Biochemist: How does an antibody grip a surface where glutamates and arginines surround exposed backbone and a few small hydrophobic side chains? That is the problem at this site on a PadR family transcriptional regulator from the Terrabacteria group.

The target: MIDDQLKKGSTHTLILAVLETAPLHGYAIAREIESRSKDALKMNEGSLYPALRSLEREGFIVGTWETQESGPARRVYTLTESGHGELAEKRARWQSFSEAVNGVLGDPFPGGRNNVPQPA

The starting antibody Fv: VH: EVQLVESGGGLVQPGGSLRLSCAASGFTFEYATMNWVRQAPGKGLEWVGEIEFKSLGYTTHYAESVKGRFTISRDDSKNSLYLQMNSLKTEDTAVYYCAHLIKWAPRRSGRELNKDPWGQGTTVTVSS VL: DIVMTQTPLSLSVTPGQPASISCKSSQSLLRENGRTALNWVLQKPGQSPQRLIYEVSNRDSGVPDRFSGSGSGTDFTLKISRVEAEDVGVYYCMQNLELATFGQGTKLEIK

Structure prediction before any mutation:
Amino acid sequence: MIDDQLKKGSTHTLILAVLETAPLHGYAIAREIESRSKDALKMNEGSLYPALRSLEREGFIVGTWETQESGPARRVYTLTESGHGELAEKRARWQSFSEAVNGVLGDPFPGGRNNVPQPA
Amino acid sequence: EVQLVESGGGLVQPGGSLRLSCAASGFTFEYATMNWVRQAPGKGLEWVGEIEFKSLGYTTHYAESVKGRFTISRDDSKNSLYLQMNSLKTEDTAVYYCAHLIKWAPRRSGRELNKDPWGQGTTVTVSS
Amino acid sequence: DIVMTQTPLSLSVTPGQPASISCKSSQSLLRENGRTALNWVLQKPGQSPQRLIYEVSNRDSGVPDRFSGSGSGTDFTLKISRVEAEDVGVYYCMQNLELATFGQGTKLEIK
């Protein structure tokens, strides 16, 4: 179970990550996050759409309107060049953070090998 | 450092063809919409066309004055942009620039993505 | 196509004096995200163009603060508070709402 505060700190990164390869509308973004996380991360509309608006205002994504057979047009989002750069930075930052946390958490090694470095 | 370097210009007869190249470095070319802009002798800048990046489908758009005669392509593995010019006319005589004309600049400052790089230009002369 | 109209087309200024260039677009340059797709580009003598200002008023890195952009909708202005010799060249407004178009250019000379 993922803590809500940890998920909130990742919302922009998750949106950028799923948009990396293809444009998606908002519902599809939420579905893709759920699918890739094997349902561990659920995105509700109350957190997703404010994040989309923020990313668009910052210039990291761009939305275009797509008409549908019924109902209002839907907004399809595309990752901009600056959005790709932001995603790369957030990935690097996450990698550094997770390595640091894993280093502290460690893996207590039963059988007296606790001072052995991580496997190659 | 961000650089764009055009090549392939020269003298060509009306009705002829020429292929321009633009080598990019110092930025993530594969995520950039790339443009060709030209400048006839003693005249202003004229946009020629663009090619979008992969996630936008590599879609191309052209100025009406060149549509059907010019083709923009790119090779992301070589960080290269190309302009194939066919059925050249004397009014196509110009210095041709490749450029990254950023549409969606980030609000945050201090990144190379806030720059709008232009090459040095390559001269095309269409004359009998 | 969005037509961009610059005035004046030529400007001769005594060093230290202000300069002002107007640019009008044939339609609004406002994007759906609230940003305006209006840029200013300078081409110094013998050089390739380079962007000075993006999204109406944002100076690019290295552009002196004596340059300022303003405007909204279809009417835009570039001001130079005190013109210096290095400011000579041709100034273009450029829109890139969808497909890019340029104004005719304004040639700035020192008197």

Structural biologist: Every structure and outcome here is computed from models of the interface, not measured. Numbering runs sequentially along each chain. Antibody residues are marked heavy or light; the rest are the target's.

Biochemist: Heavy Phe53 only brushes Leu79 and its neighbours, as heavy Ser55 does around Thr21. Should changing heavy phenylalanine 53 to tyrosine and heavy serine 55 to leucine be avoided?

Structural biologist: No, predicted binding rises sharply, making this the running best. The tyrosine hydrogen-bonds to Leu79's backbone, and the leucine rests against Thr21 and Thr78. Either could help secure a loosely held patch.

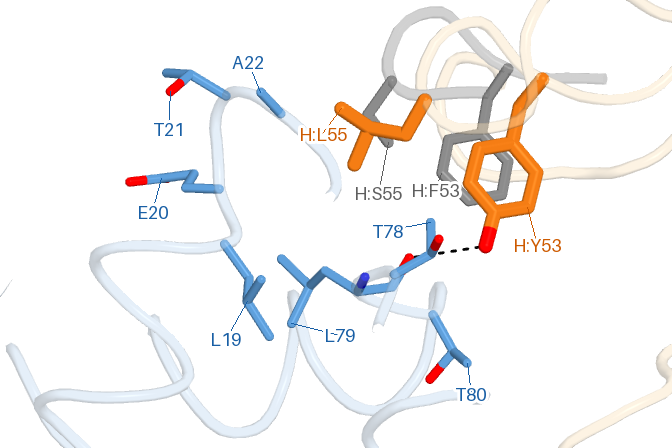
Heavy serine 55 to leucine and phenylalanine 53 to tyrosine, with old side chains gray, new ones orange, and target residues including Thr21, Thr78 and Leu79 blue. The close-ups each come from a single predicted structure, whose polar contacts are dashed; the description keeps to bonds found in a majority of the models.

Biochemist: Heavy Arg108 grazes Glu58, while light Arg35 hydrogen-bonds to the backbone of Arg57 and Glu58. After heavy arginine 108 to lysine and light arginine 35 to aspartate, is binding more or less avid?

Structural biologist: Far less, by prediction. No reliable pose emerges, but aspartate cannot donate those hydrogen bonds and may repel Glu58.

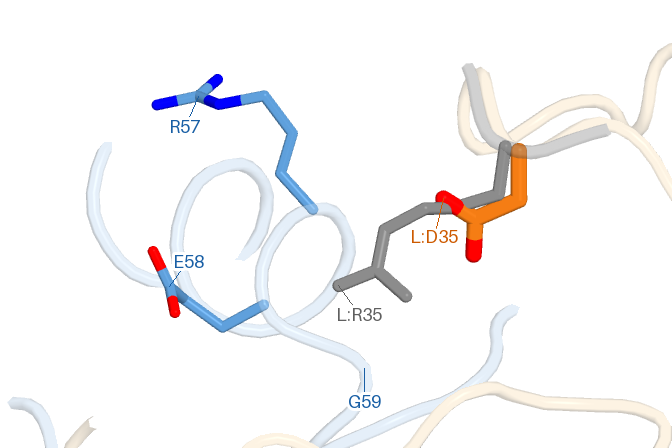
Light arginine 35 to aspartate, overlaid on the earlier pose beside Arg57 and Glu58.

Biochemist: Heavy Trp104 covers Gly59, Val62 and Thr80. Heavy Arg107 touches Glu58, bonding backbone to backbone, and lies near Arg57. Your verdict on heavy tryptophan 104 to tyrosine with heavy arginine 107 to glycine?

Structural biologist: Favourable; modelled binding goes up, and both changes carry forward. Tyrosine covers the same patch, while glycine keeps the backbone bond and plausibly relieves repulsion from Arg57.

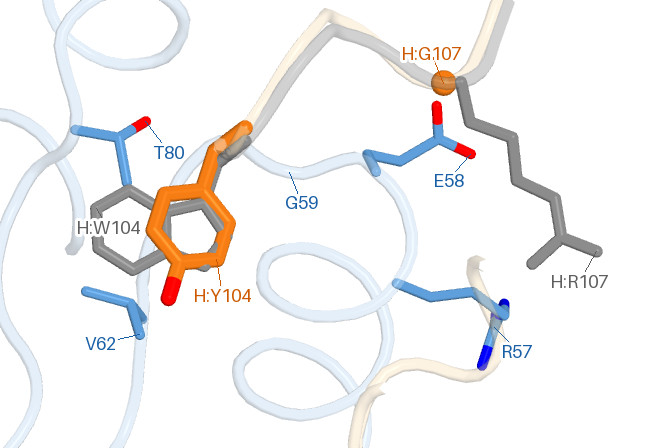
Heavy tryptophan 104 to tyrosine and arginine 107 to glycine, near Arg57, Glu58 and Val62.

Biochemist: Heavy Tyr53 bonds to Leu79's backbone, and heavy Arg111 forms a salt bridge with Glu89. Should we avoid heavy tyrosine 53 to lysine with heavy arginine 111 to serine?

Structural biologist: Yes, expected binding drops steeply. Without a trustworthy pose, I can only suspect the lost ring or salt bridge.

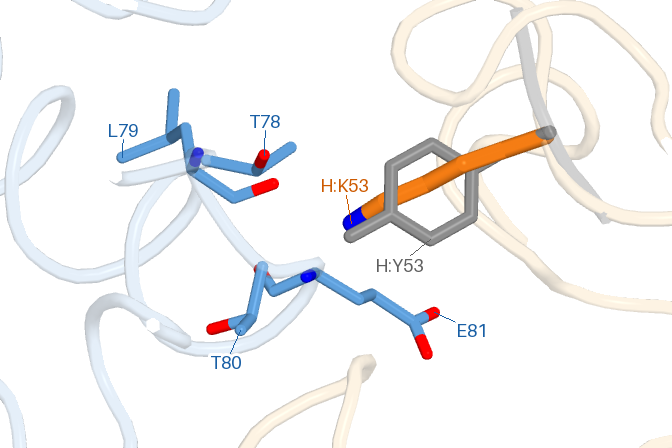
Heavy tyrosine 53 to lysine, overlaid on the earlier pose beside Leu79.

Biochemist: Heavy His100 hydrogen-bonds to Glu81, and heavy Tyr104 covers the Val62 patch. How avid is the mutant with heavy histidine 100 to arginine and heavy tyrosine 104 to histidine?

Structural biologist: Less avid than the running best, the model suggests. Arginine gains a salt bridge to Glu81 and histidine keeps the patch, so the contacts don't explain it.

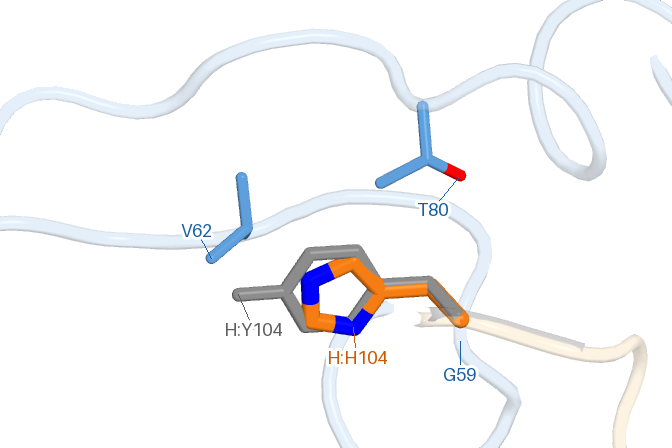
Heavy tyrosine 104 to histidine, beside Gly59, Val62 and Thr80.

Biochemist: Light Asn33 leans on Glu56 and bonds to its backbone. How do you judge light asparagine 33 to serine, with heavy histidine 100 to phenylalanine at the Glu81 contact?

Structural biologist: Very unfavourable; computed binding plunges. The pose is uncertain, but phenylalanine cannot replace histidine's hydrogen bond, and serine may be too short to reach.

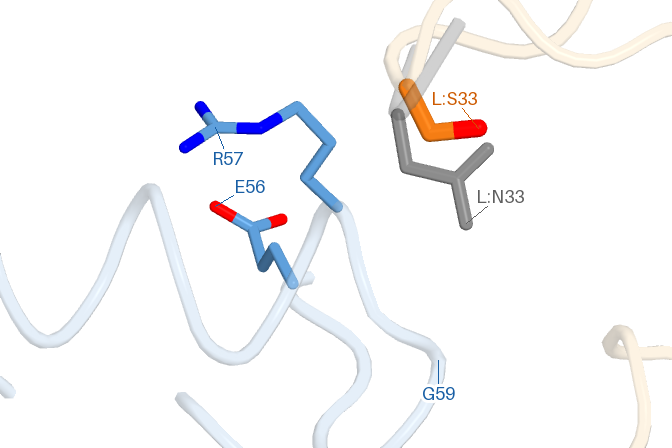
Light asparagine 33 to serine, overlaid on the earlier pose beside Glu56.

Biochemist: Heavy Phe27 skims Glu81; light Glu32 pairs with Arg75 but sits near Glu56. Should heavy phenylalanine 27 to tyrosine with light glutamate 32 to leucine be avoided?

Structural biologist: Yes, predicted binding falls a long way. The new tyrosine finds no stable contact, leucine scarcely reaches Arg75, and heavy Tyr31 loses contacts with Glu20 and Leu79. These losses probably outweigh any relief from Glu56's repulsion.

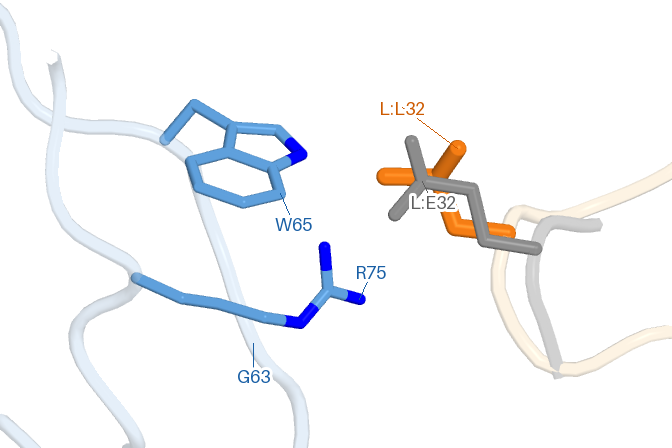
Light glutamate 32 to leucine, near Trp65 and Arg75.

Biochemist: Heavy Leu55 nestles against Thr21, Ala22 and Thr78, and light Asn33 holds Glu56. Does binding tighten or loosen after heavy leucine 55 to serine and light asparagine 33 to aspartate?

Structural biologist: It is expected to loosen greatly, with no dependable pose. Serine presumably sacrifices hydrophobic packing, while aspartate brings negative charge to a glutamate.

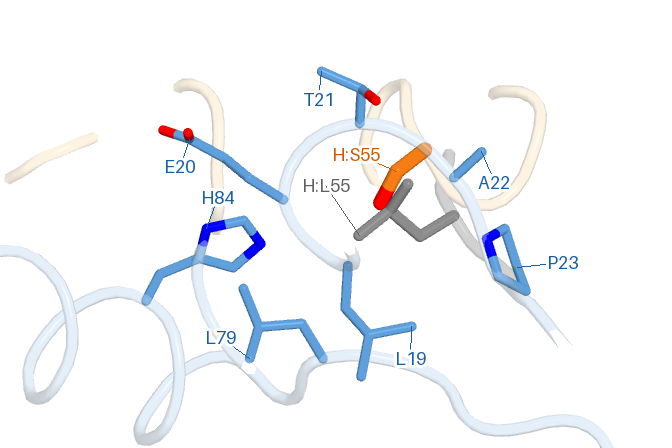
Heavy leucine 55 to serine, near Thr21 and Ala22.

Biochemist: Back to the Glu81 bond and the Val62 patch: what is your verdict on heavy histidine 100 to lysine with heavy tyrosine 104 to leucine?

Structural biologist: Unfavourable; modelled binding declines. Lysine forms a salt bridge with Glu81, and heavy Thr28 gains contacts there, but leucine largely leaves the patch and light Arg35 loses its Glu58 bond. A flat ring may cover that surface better.

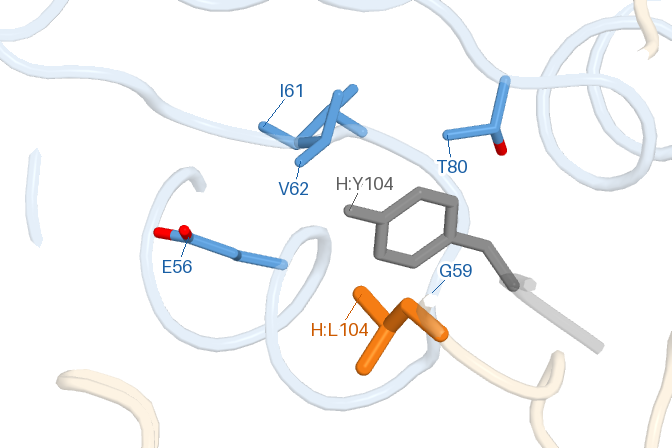
Heavy tyrosine 104 to leucine, near Gly59, Ile61 and Val62.

Biochemist: Heavy Tyr104 still covers that patch, while heavy Ala105 just grazes Glu58, Gly59 and Ser82. Should we steer clear of heavy tyrosine 104 to tryptophan with heavy alanine 105 to proline?

Structural biologist: No, predicted binding improves, and this becomes the running best. The contacts stay the same. Proline might stiffen the loop, or tryptophan bury more surface.

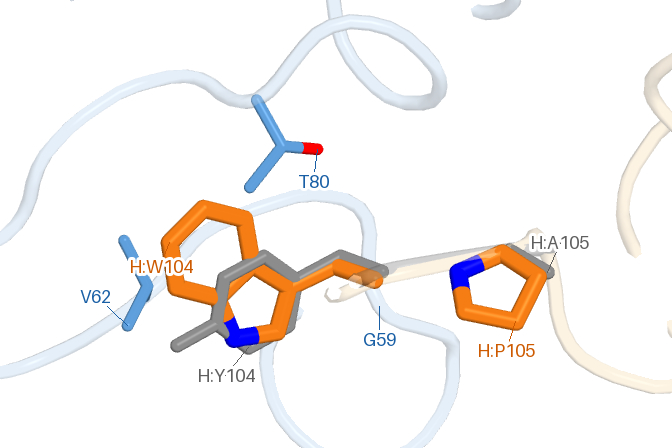
Heavy tyrosine 104 to tryptophan and alanine 105 to proline, beside Gly59, Val62 and Thr80.

Biochemist: Heavy Tyr31 lies against Leu79, Glu81 and His84, and heavy Thr28 brushes the latter two. Is binding more or less avid after heavy threonine 28 to aspartate and heavy tyrosine 31 to asparagine?

Structural biologist: Less, as computed. Asparagine hydrogen-bonds to His84 but gives up Leu79, and aspartate only skims His84. Lost packing, or added charge near Glu81, could be responsible.

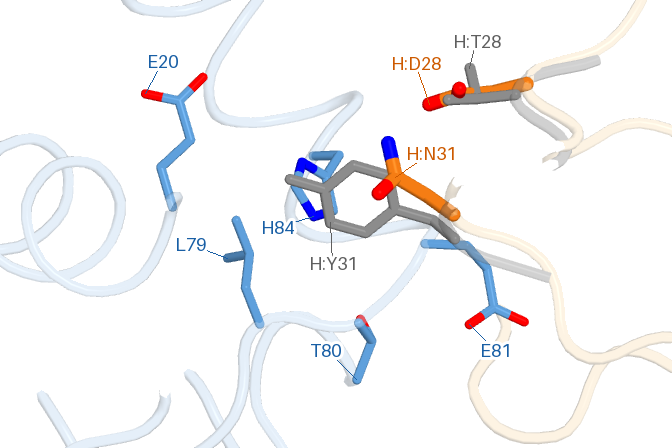
Heavy tyrosine 31 to asparagine and threonine 28 to aspartate, near Leu79, Glu81 and His84.

Biochemist: Heavy Trp104 spans Gly59, Val62 and Thr80; heavy Arg111 now lacks a consistent partner. How do you rate heavy tryptophan 104 to arginine with heavy arginine 111 to tyrosine?

Structural biologist: Strongly unfavourable for predicted binding. Tyrosine hydrogen-bonds to Glu86, but the new arginine misses Gly59, and heavy Arg108 loses its backbone bond to Glu58. The loop probably sits less snugly.

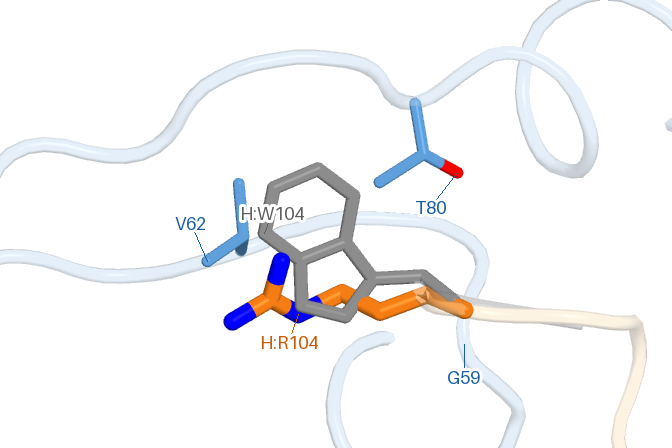
Heavy tryptophan 104 to arginine, beside Gly59, Val62 and Thr80.

Biochemist: At the Leu79 bond and that same patch, should heavy tyrosine 53 to lysine with heavy tryptophan 104 to tyrosine be avoided?

Structural biologist: Yes, modelled binding drops sharply. Lysine keeps the bond, but the pose shifts, the new tyrosine misses Gly59, and heavy Tyr31 loses packing against Leu79 and Glu81. That bond alone seems unable to preserve the fit.

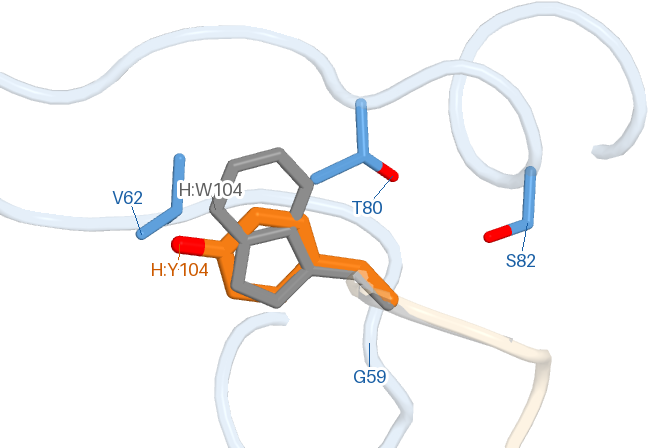
Heavy tryptophan 104 to tyrosine, near Val62, Thr80 and Ser82.

Biochemist: Heavy Phe27 lightly touches Glu81, as heavy Pro105 does Glu58, Gly59 and Ser82. Is binding stronger or weaker after heavy phenylalanine 27 to glutamate and heavy proline 105 to leucine?

Structural biologist: Much weaker, by prediction. Leucine keeps those glancing contacts, while glutamate makes none that last. Despite polar gains elsewhere, heavy Tyr31 loses Leu79 and heavy Leu55 loses Thr78, perhaps because the replaced residues support the loops' shapes.

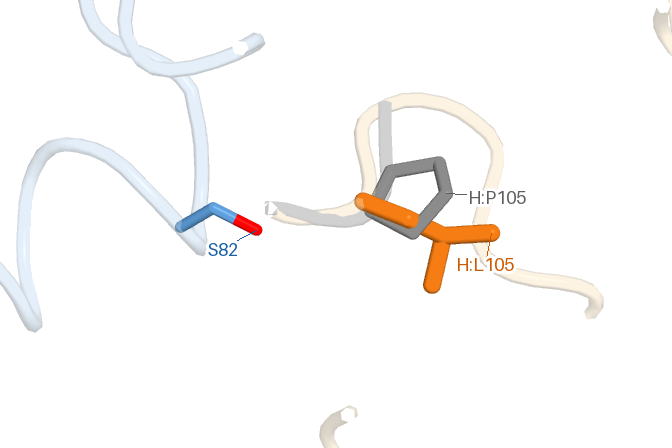
Heavy proline 105 to leucine, beside Ser82.

Biochemist: Heavy Tyr31 presses against Leu79, Glu81 and His84, and heavy Tyr53 bonds to Leu79. Your verdict on heavy tyrosine 31 to phenylalanine with heavy tyrosine 53 to phenylalanine?

Structural biologist: Unfavourable; expected binding goes down. Heavy Phe31 keeps its packing, but heavy Phe53 loses the hydrogen bond, making that missing hydroxyl the likelier cause.

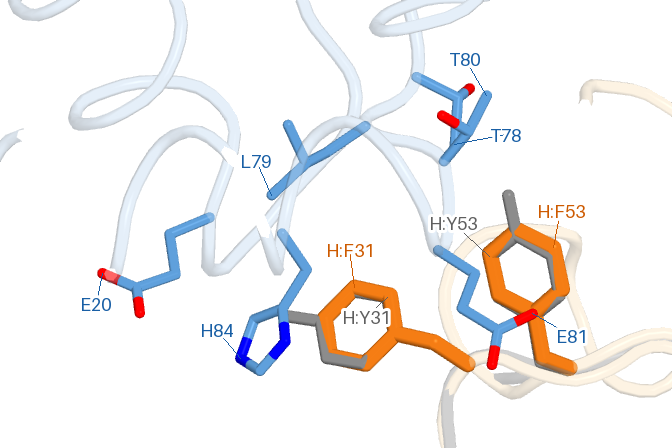
Heavy tyrosines 31 and 53 to phenylalanine, near Leu79, Glu81 and His84.

Biochemist: Which design comes out on top, and what does this target want?

Structural biologist: The one carrying heavy Tyr53, heavy Leu55, heavy Pro105 and heavy Gly107. It is predicted to bind far better than the start, with a confidently modelled interface.

Its sequence: VH: EVQLVESGGGLVQPGGSLRLSCAASGFTFEYATMNWVRQAPGKGLEWVGEIEYKLLGYTTHYAESVKGRFTISRDDSKNSLYLQMNSLKTEDTAVYYCAHLIKWPPGRSGRELNKDPWGQGTTVTVSS VL: DIVMTQTPLSLSVTPGQPASISCKSSQSLLRENGRTALNWVLQKPGQSPQRLIYEVSNRDSGVPDRFSGSGSGTDFTLKISRVEAEDVGVYYCMQNLELATFGQGTKLEIK

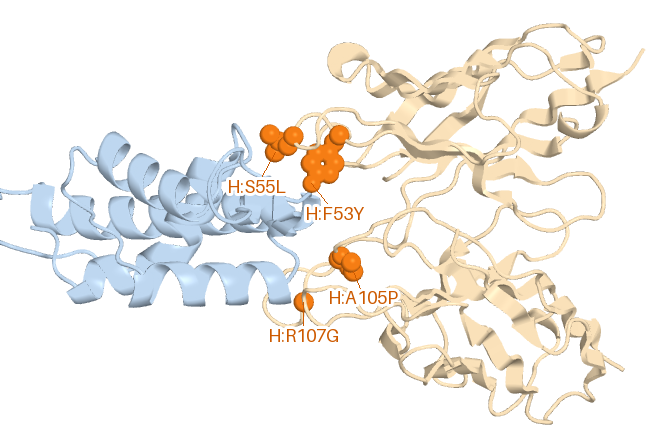
The whole final complex, with the target pale blue, the antibody pale orange, and side chains that differ from the start as orange spheres.

Structural biologist: The changes come in pairs, so individual roles remain inferences. On the heavy chain, the predictions favour an aromatic ring at 31, tyrosine at 53 for Leu79's backbone, leucine at 55 against Thr21 and Thr78, and histidine at 100 for Glu81. They also favour tryptophan or tyrosine at 104 over Val62, ideally tryptophan beside proline at 105, with glycine at 107.

On the light chain, they favour glutamate at 32 facing Arg75, with asparagine at 33 and arginine at 35 donating hydrogen bonds to the target's backbone. They argue against replacing those donors with acids, trading rings for charges, or disturbing likely loop supports such as heavy Phe27.